Student: The target is a NifU family protein from a Saprospiraceae bacterium, and the binder is a nanobody, numbered sequentially along its chain.
Target sequence: MNELLERIESALDEVRPHLRVDGGDIEVLEITPDNRLIVRWLGNCGTCTMSAMTLKGGVEQVLKTRVPEIISIEVEGAL
Starting binder sequence: QVQLVESGGGLVQPGGSLRLSCAASGFTFSKYTMSWVRQAPGEGFEWVSSIYRAGQTLDGDSAKGRFTTSRDDAKNTLYLQMSNLQPEDTGVYYCATSARYSGRWAYDSWGQGTQVTVSS

Here is the predicted structure of the unmutated complex.
Amino acid sequence: MNELLERIESALDEVRPHLRVDGGDIEVLEITPDNRLIVRWLGNCGTCTMSAMTLKGGVEQVLKTRVPEIISIEVEGAL
Amino acid sequence: QVQLVESGGGLVQPGGSLRLSCAASGFTFSKYTMSWVRQAPGEGFEWVSSIYRAGQTLDGDSAKGRFTTSRDDAKNTLYLQMSNLQPEDTGVYYCATSARYSGRWAYDSWGQGTQVTVSS
């Protein structure tokens, strides 16, 4: 039923070990009808601008490669 | 105070159906990912299914093809429609607030559970 969601979570698991080194993680909150992925950063990486930008870039690259249907990643509560 | 109250369990024969409900209060239900988890007698907890706030679901192996998870945010209620029940589905079914980390589910708040018994 939700093969797209399974693929997204699987793809994110490739980067989660790297996030956990910095004491962080990423939680999927929803997929919008127009295929935007809404996420929440967890842990220390939510407060570190440079690390957050680098990790977001890595997440976007993995999703672009493995789940090209997703058109964007948006962080809930980000400026 | 967060409350989750499961209902709808009972005794059914193999091949039967049940619909479980979980009434939620004390938090903004529509903003949470919710899960069904079960525990068979003498066993650990088994993830059954989860539903994200936009209504997409992930199903555990035991649920695929037989169980359907849904939510009604206007009523603050989570549902589990179970069909083709077998004796191995016997157990206590819990609803929980949840989040997925590193390939596994973490649960924060739980209900008291509802008993499902499948026997001839």
Every effect on binding here is a computed judgement, drawn from how a structure prediction model rates the interface, and the structures are predicted too; nothing is measured. The first step makes four edits: Thr33 to Leu in CDR1, Gln56 to Leu in CDR2, and Tyr101 to Ile and Ser102 to Arg in CDR3. What happens?

Tutor: The modelled interface deteriorates, so the start remains the running best. In it, binder Gln56 touches target Asn2 and its side chain hydrogen-bonds to the backbone of target Ile31, while binder Tyr101 rests on target Asp25 and Leu42. With the edits, the model finds no docking it can trust, so the new contacts can't be read. Swapping polar Gln56 for leucine probably costs that hydrogen bond, but four edits moved together and none can be blamed alone.

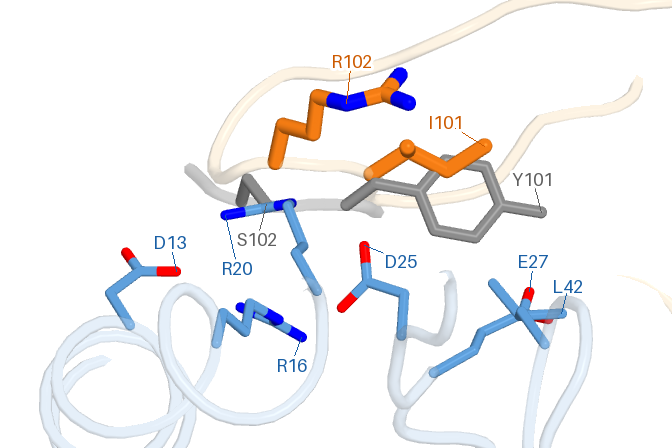
Ser102 to Arg and Tyr101 to Ile, with target residues including Asp13, Arg16, Asp25 and Leu42 (old side chains gray, new ones orange, target residues blue). In every panel, a dashed line is a polar contact in that particular model; the text counts only contacts that most of the models share.

Student: Next is a single edit in CDR2, Leu58 to Ile. How does it fare?

Tutor: Predicted binding is weaker, and the running best stands. Binder Leu58 lies against target Leu5 and Glu6; with isoleucine the model loses its reliable docking. The two side chains match in size and greasiness, so this spot may be sensitive to side-chain shape.

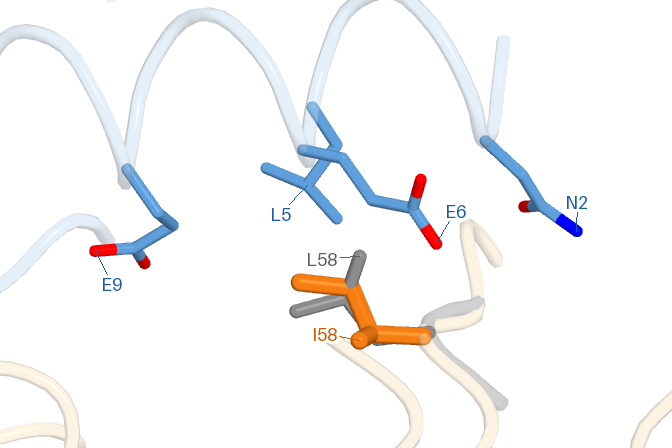
Leu58 to Ile, near target Asn2, Leu5, Glu6 and Glu9.

Student: And Tyr52 to Trp, also in CDR2?

Tutor: This edit is computed to be strongly unfavorable and is not kept. Binder Tyr52 touches target Leu5 and Val28 and hydrogen-bonds to target Glu9. The tryptophan version has no dependable pose. Tryptophan is also aromatic, but bulkier, and the extra size may not be tolerated here.

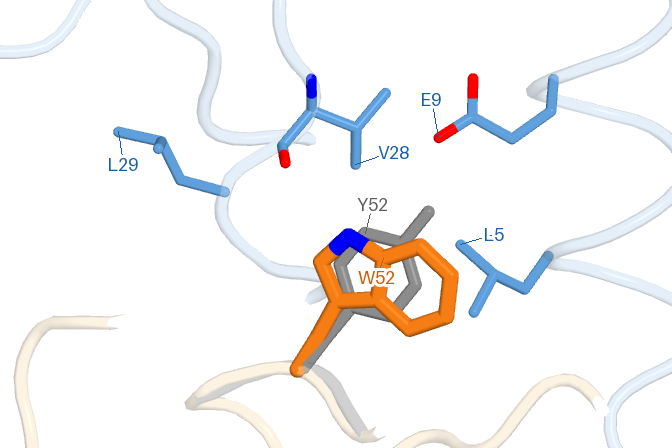
Tyr52 to Trp, with the variant laid onto the earlier design's pose, near target Leu5, Glu9, Val28 and Leu29.

Student: The next step moves to CDR3, with Ser98 to Tyr. Does it matter?

Tutor: Predicted binding is essentially unchanged, so the running best stays. Binder Ser98 only grazes target Glu27, whereas Tyr98 contacts target Glu27 and Leu42 and hydrogen-bonds to target Arg16. The whole pose shifts, though. Binder Thr33 gains contacts with target Glu27 and Val28, while Ala54 loses target Glu30 and Tyr101 loses target Asp25 and Leu42. Gains and losses may roughly cancel.

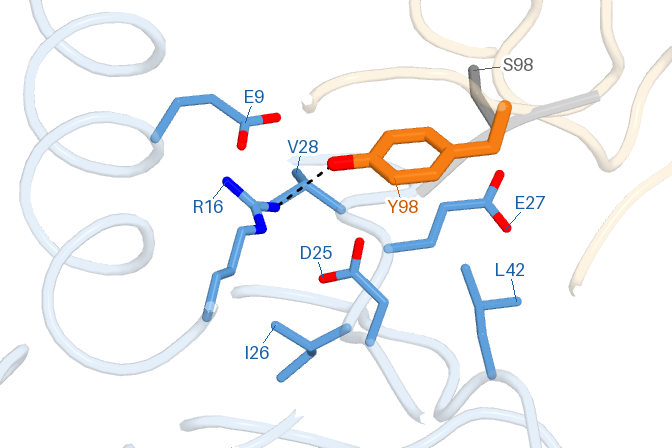
Ser98 to Tyr, with the old binder laid onto the new pose, near target Arg16, Glu27, Val28 and Leu42.

Student: Now four edits to the starting design: Thr33 to Lys in CDR1, and Ser98 to Gly, Tyr101 to Ile and Asp108 to Glu in CDR3. What does the model say?

Tutor: The modelled interaction gets stronger, and this design becomes the running best. Binder Lys33 forms a salt bridge with target Glu9 and touches Glu27, where Thr33 only brushed Leu29. Binder Glu108 forms a salt bridge with target Arg40, which Asp108 didn't reach. Ile101 moves onto target Glu9, and Gly98 makes only light contact. The pose also shifts, costing a backbone hydrogen bond from binder Gly103 to target Asp13. The new opposite-charge pairs plausibly help, but the step can't divide credit among its edits.

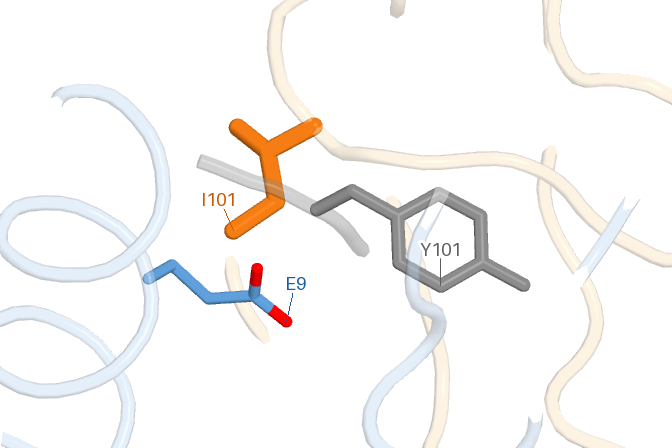
Tyr101 to Ile, with the old binder laid onto the new pose, near target Glu9.

Student: From that design, what does Tyr52 to Arg do in CDR2?

Tutor: The modelled interface deteriorates badly, so the edit is dropped. Binder Tyr52 now touches target Leu5, Val28 and Leu29 and keeps its hydrogen bond to Glu9. With arginine, no trustworthy pose emerges. A charged side chain is probably a poor match for those three greasy residues, even with Glu9 nearby.

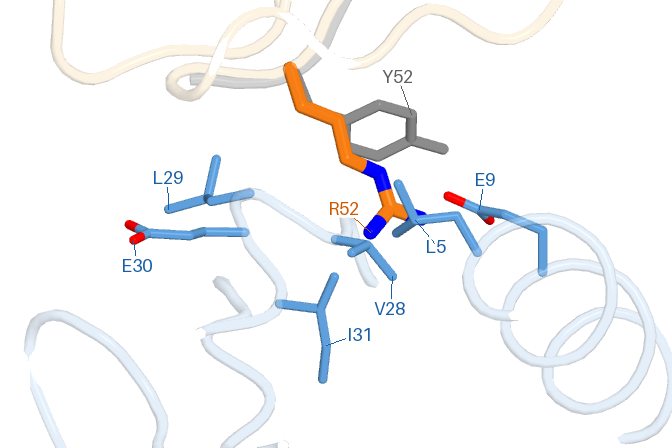
Tyr52 to Arg, with the variant laid onto the earlier design's pose, near target Leu5, Glu9, Val28 and Leu29.

Student: What about its neighbor, Arg53 to Glu?

Tutor: Predicted binding is far weaker, and the running best holds. Binder Arg53 forms salt bridges with target Glu30 and Glu76, touches Leu29, and shares a backbone-to-backbone hydrogen bond with it. The glutamate version doesn't dock reliably. Its negative charge would likely be repelled by the two target glutamates.

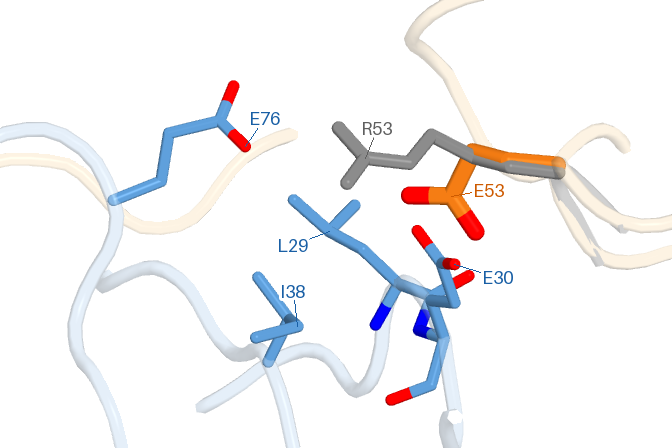
Arg53 to Glu, with the variant laid onto the earlier design's pose, near target Leu29, Glu30, Ile38 and Glu76.

Student: The next step combines Leu58 to Tyr in CDR2 with Ile101 to Val, Ser102 to Val and Ala106 to Trp in CDR3. And the outcome?

Tutor: Together they are computed to be very unfavorable, and none is carried forward. Before the step, binder Leu58 rests on target Leu5 and Glu6, Ile101 touches Glu9, and Ser102 hydrogen-bonds to Asp13; Ala106 has no lasting target contact. Afterwards the pose is unreliable. Valine can't make the hydrogen bond that the serine side chain can, which may contribute, but the step doesn't separate the four.

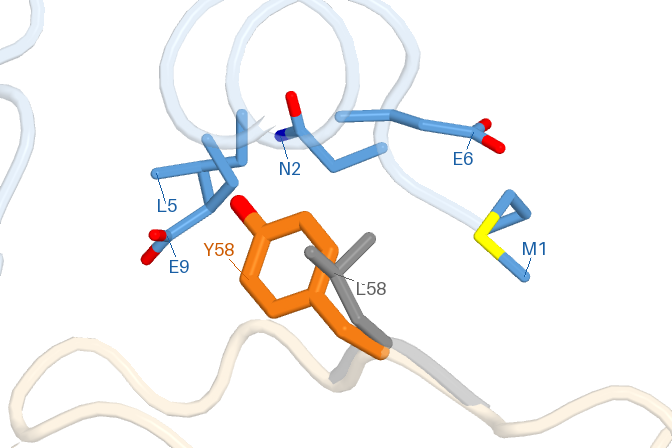
Leu58 to Tyr, with the variant laid onto the earlier design's pose, near target Met1, Asn2, Leu5 and Glu6.

Student: Another group: Lys31 to Tyr in CDR1, and Tyr52 to Trp, Leu58 to Met and Asp59 to Lys in CDR2. Where does that lead?

Tutor: To a much weaker predicted interaction, so the running best is unchanged. Binder Tyr52 and Leu58 hold the main contacts at stake, around target Leu5, Glu6, Glu9, Val28 and Leu29. Lys31 and Asp59 make only light ones. No dependable docking remains. Tyr52 to Trp was also strongly unfavorable by itself in the starting design, so it may weigh heavily here, though the other three edits remain untested alone.

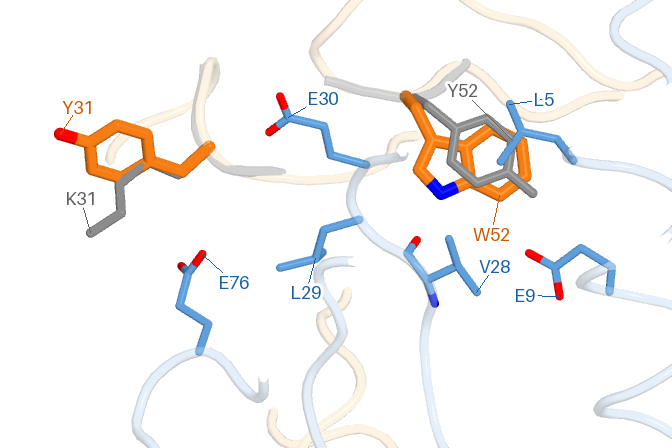
Tyr52 to Trp and Lys31 to Tyr, with the variant laid onto the earlier design's pose, near target Leu5, Glu9, Leu29 and Glu76.

Student: Then Tyr52 to Phe in CDR2, with Gly98 to Ser, Ala106 to Glu and Glu108 to Asp in CDR3. Better or worse?

Tutor: Worse: the modelled interface weakens, and the edits are set aside. This time the pose is readable. Binder Phe52 keeps target Leu5, Val28 and Leu29 but loses the hydrogen bond to Glu9, since phenylalanine has no hydroxyl. Asp108, one carbon shorter than glutamate, loses the salt bridge with target Arg40. Ser98 gains a hydrogen bond to target Glu27, and Glu106 finds no partner. The two losses are likely reasons, but their shares are unknown.

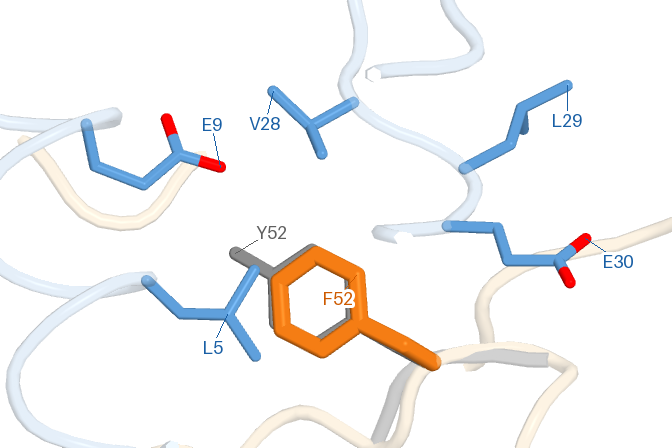
Tyr52 to Phe, near target Leu5, Glu9, Val28, Leu29 and Glu30.

Student: Next, a charge reversal at the edge of CDR2: Asp59 to Arg. What changes?

Tutor: Very little; predicted binding stays level and the running best is retained. Binder Asp59 makes only slight contact with target Met1, and Arg59 makes no lasting one. Nearby, binder Thr57 gains a backbone hydrogen bond to target Asn2, while Gln56 loses its contact with Asn2 and Lys64 loses Met1. A position with so little contact probably has little influence.

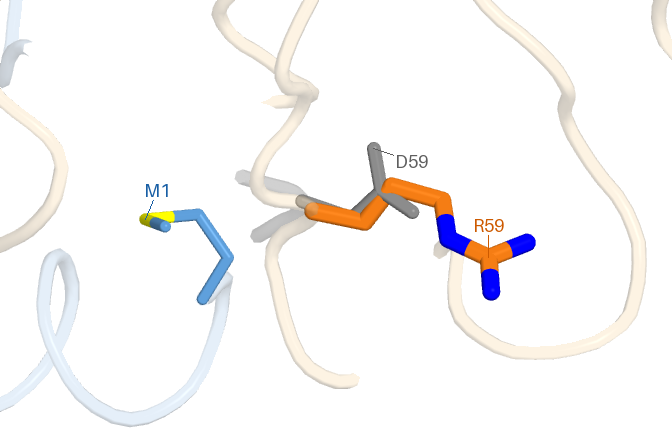
Asp59 to Arg, near target Met1.

Student: Four more together: Lys31 to Tyr in CDR1, Gln56 to Asn in CDR2, and Arg100 to Tyr and Glu108 to Trp in CDR3. How do they do?

Tutor: The modelled interface deteriorates sharply, and nothing is adopted. Before the step, binder Arg100 forms salt bridges with target Asp13 and Asp25, although it also sits near the like-charged Arg16 and Arg20. Binder Glu108 pairs with target Arg40, and Gln56 touches Asn2 and Leu5. The new version has no reliable pose. Tyrosine and tryptophan can't replace those charges, a plausible cause, but the edits are not isolated.

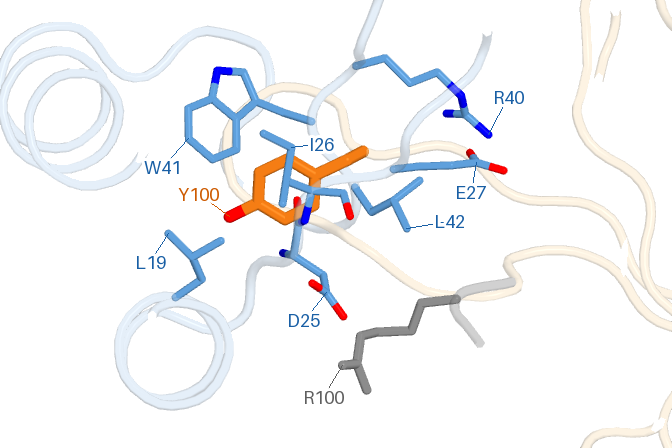
Arg100 to Tyr, with the variant laid onto the earlier design's pose, near target Asp25, Glu27, Arg40 and Leu42.

Student: Back to position 52, with Tyr52 to Thr alone. What is the result?

Tutor: Predicted binding is weaker, so tyrosine stays. Binder Thr52 still touches target Leu29 and picks up Glu30, but loses Leu5, Val28 and the hydrogen bond to Glu9. Binder Gln56 also trades target Leu5 for Ile31. Threonine is smaller and has no aromatic ring, so it probably covers this greasy patch less well.

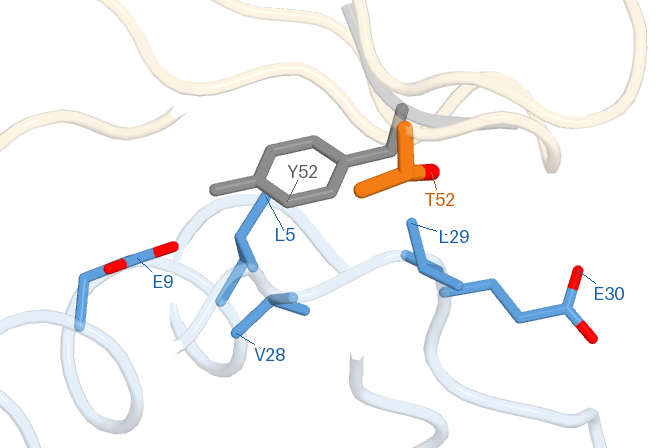
Tyr52 to Thr, near target Leu5, Glu9, Val28, Leu29 and Glu30.

Student: In CDR1, what does Tyr32 to Leu do?

Tutor: It makes no real difference to the modelled interaction, and the running best stays. Binder Tyr32 lightly meets target Arg40; Leu32 contacts it more fully, while binder Gln56 loses target Asn2. The small gain and loss may offset each other.

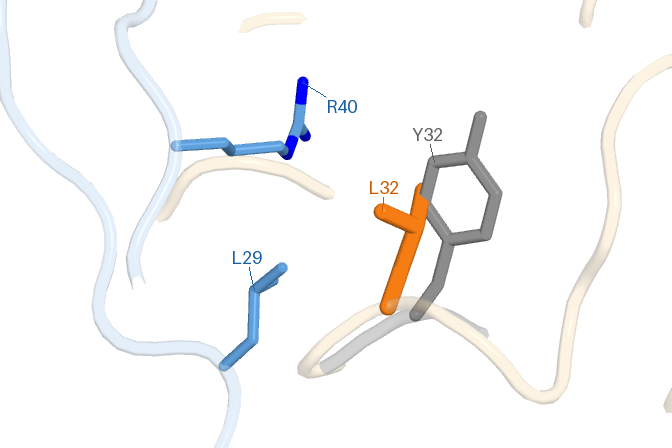
Tyr32 to Leu, near target Leu29 and Arg40.

Student: Arg53 to Lys keeps the positive charge. Is that enough?

Tutor: No, the edit is computed to be highly unfavorable, and arginine remains. Binder Arg53 has its salt bridges with target Glu30 and Glu76 and its contacts with Leu29, whereas the lysine version loses any dependable pose. Positive charge alone therefore seems insufficient; arginine's larger, multi-nitrogen head group may matter.

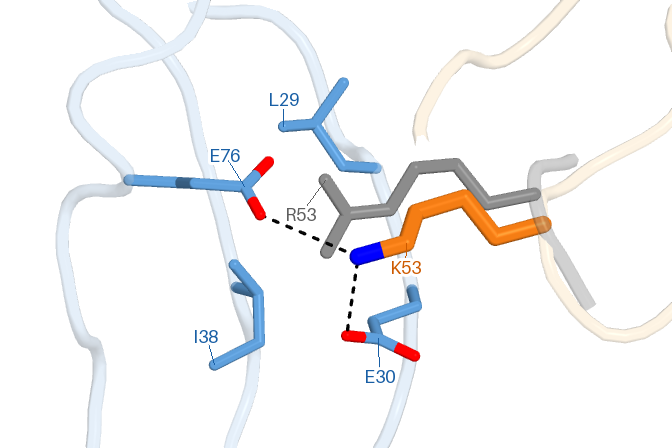
Arg53 to Lys, near target Leu29, Glu30, Ile38 and Glu76.

Student: And Ile101 to Pro, in CDR3?

Tutor: The modelled interface improves, and Pro101 enters the running best. Binder Ile101 and Pro101 both touch target Glu9, with no other change in contacts, so the contacts don't explain the gain.

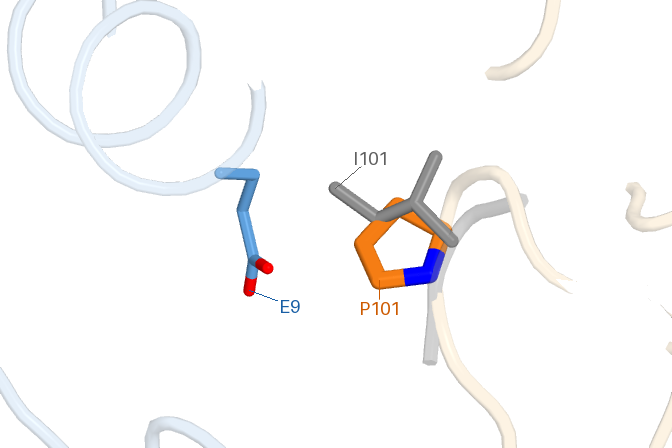
Ile101 to Pro, near target Glu9.

Student: With proline in place, what about Ala54 to Leu in CDR2?

Tutor: Predicted binding is stronger again, making this the new running best. Both binder Ala54 and Leu54 rest on target Glu30. Leucine is larger and may cover more of the surface there, though the listed partner is the same.

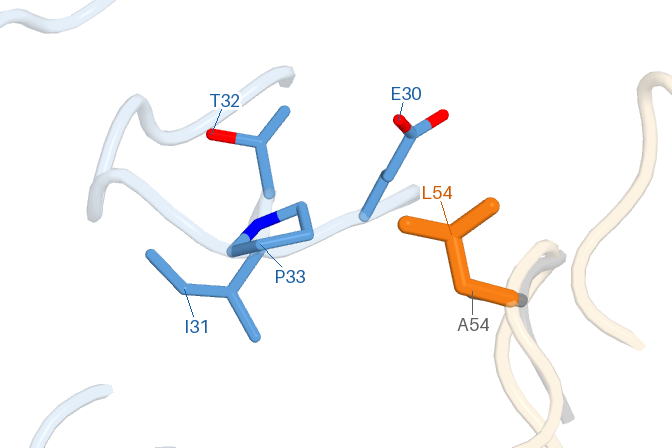
Ala54 to Leu, near target Glu30, Ile31, Thr32 and Pro33.

Student: Now Leu54 to Trp, Gly55 to Ala and Thr57 to Asp in CDR2, plus Arg104 to Tyr in CDR3. What follows?

Tutor: The modelled interaction becomes much weaker, and all four edits are rejected. Beforehand, binder Leu54 touches target Glu30, Arg104 lies on Arg20, Thr57 skims Asn2, and Gly55 has no steady partner. Afterwards no pose is reliable. Tryptophan's bulk at position 54 could be one problem, but the step can't tell it from the others.

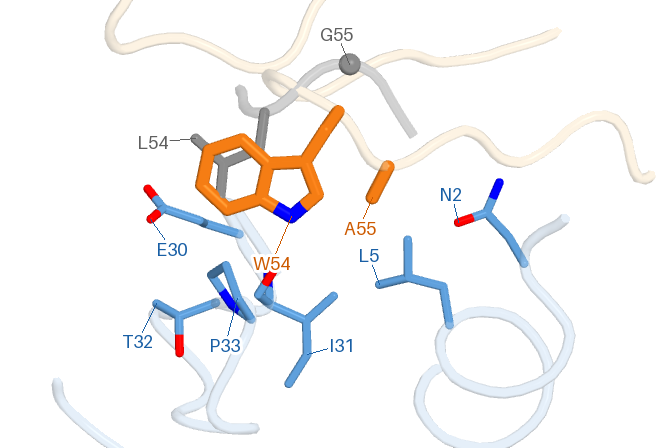
Leu54 to Trp and Gly55 to Ala, with the variant laid onto the earlier design's pose, near target Asn2, Leu5, Glu30 and Pro33.

Student: What if Arg53 becomes Trp?

Tutor: Predicted binding is again far weaker, so Arg53 stays. Tryptophan has no charge to pair with target Glu30 and Glu76, a likely reason, and the model finds no reliable docking.

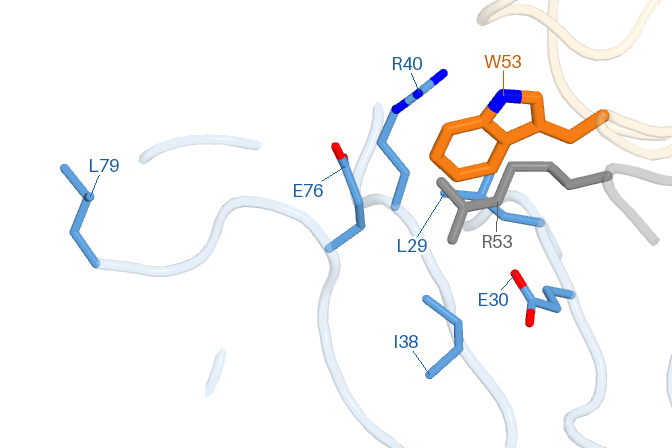
Arg53 to Trp, near target Leu29, Glu30, Arg40 and Glu76.

Student: Which design finishes as the overall best?

Tutor: The one carrying Leu54, built on Pro101 and the earlier group of Lys33, Gly98 and Glu108. Its predicted binding is far stronger than the start's.
Final binder sequence: QVQLVESGGGLVQPGGSLRLSCAASGFTFSKYKMSWVRQAPGEGFEWVSSIYRLGQTLDGDSAKGRFTTSRDDAKNTLYLQMSNLQPEDTGVYYCATGARPSGRWAYESWGQGTQVTVSS

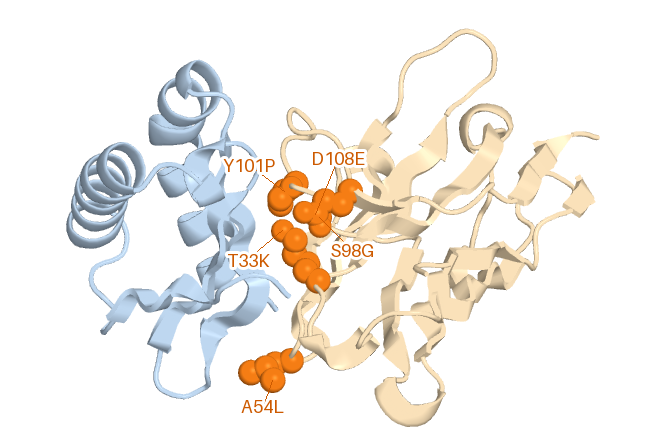
The whole final complex, target pale blue and binder pale orange, with side chains that differ from the start as orange spheres.

Student: So what does this target want from a binder?

Tutor: The predictions favor a CDR2-centered interface. Position 52 wants tyrosine, which covers target Leu5, Val28 and Leu29 and hydrogen-bonds to Glu9; Trp, Arg and Thr each do worse alone. Position 53 wants arginine facing target Glu30 and Glu76; Glu, Lys and Trp all fare far worse. Position 58 favors leucine against target Leu5, Glu6 and Glu9, and even isoleucine is unfavorable. Leucine at 54 beats alanine, and proline at 101 beats isoleucine, for reasons the contacts leave open.

Other lessons are less certain because the edits came in groups. Lys33 opposite target Glu9 and Glu27, and Glu108 opposite Arg40, look useful as charge partners. Gln56, which touches Asn2 and Leu5 and bonds to the backbone of Ile31, looks worth keeping. Positions 32 and 59 tolerate the single edits tried. Above all, the predictions advise against disturbing Tyr52, Arg53 or Leu58, and against placing negative charge beside target Glu30 and Glu76.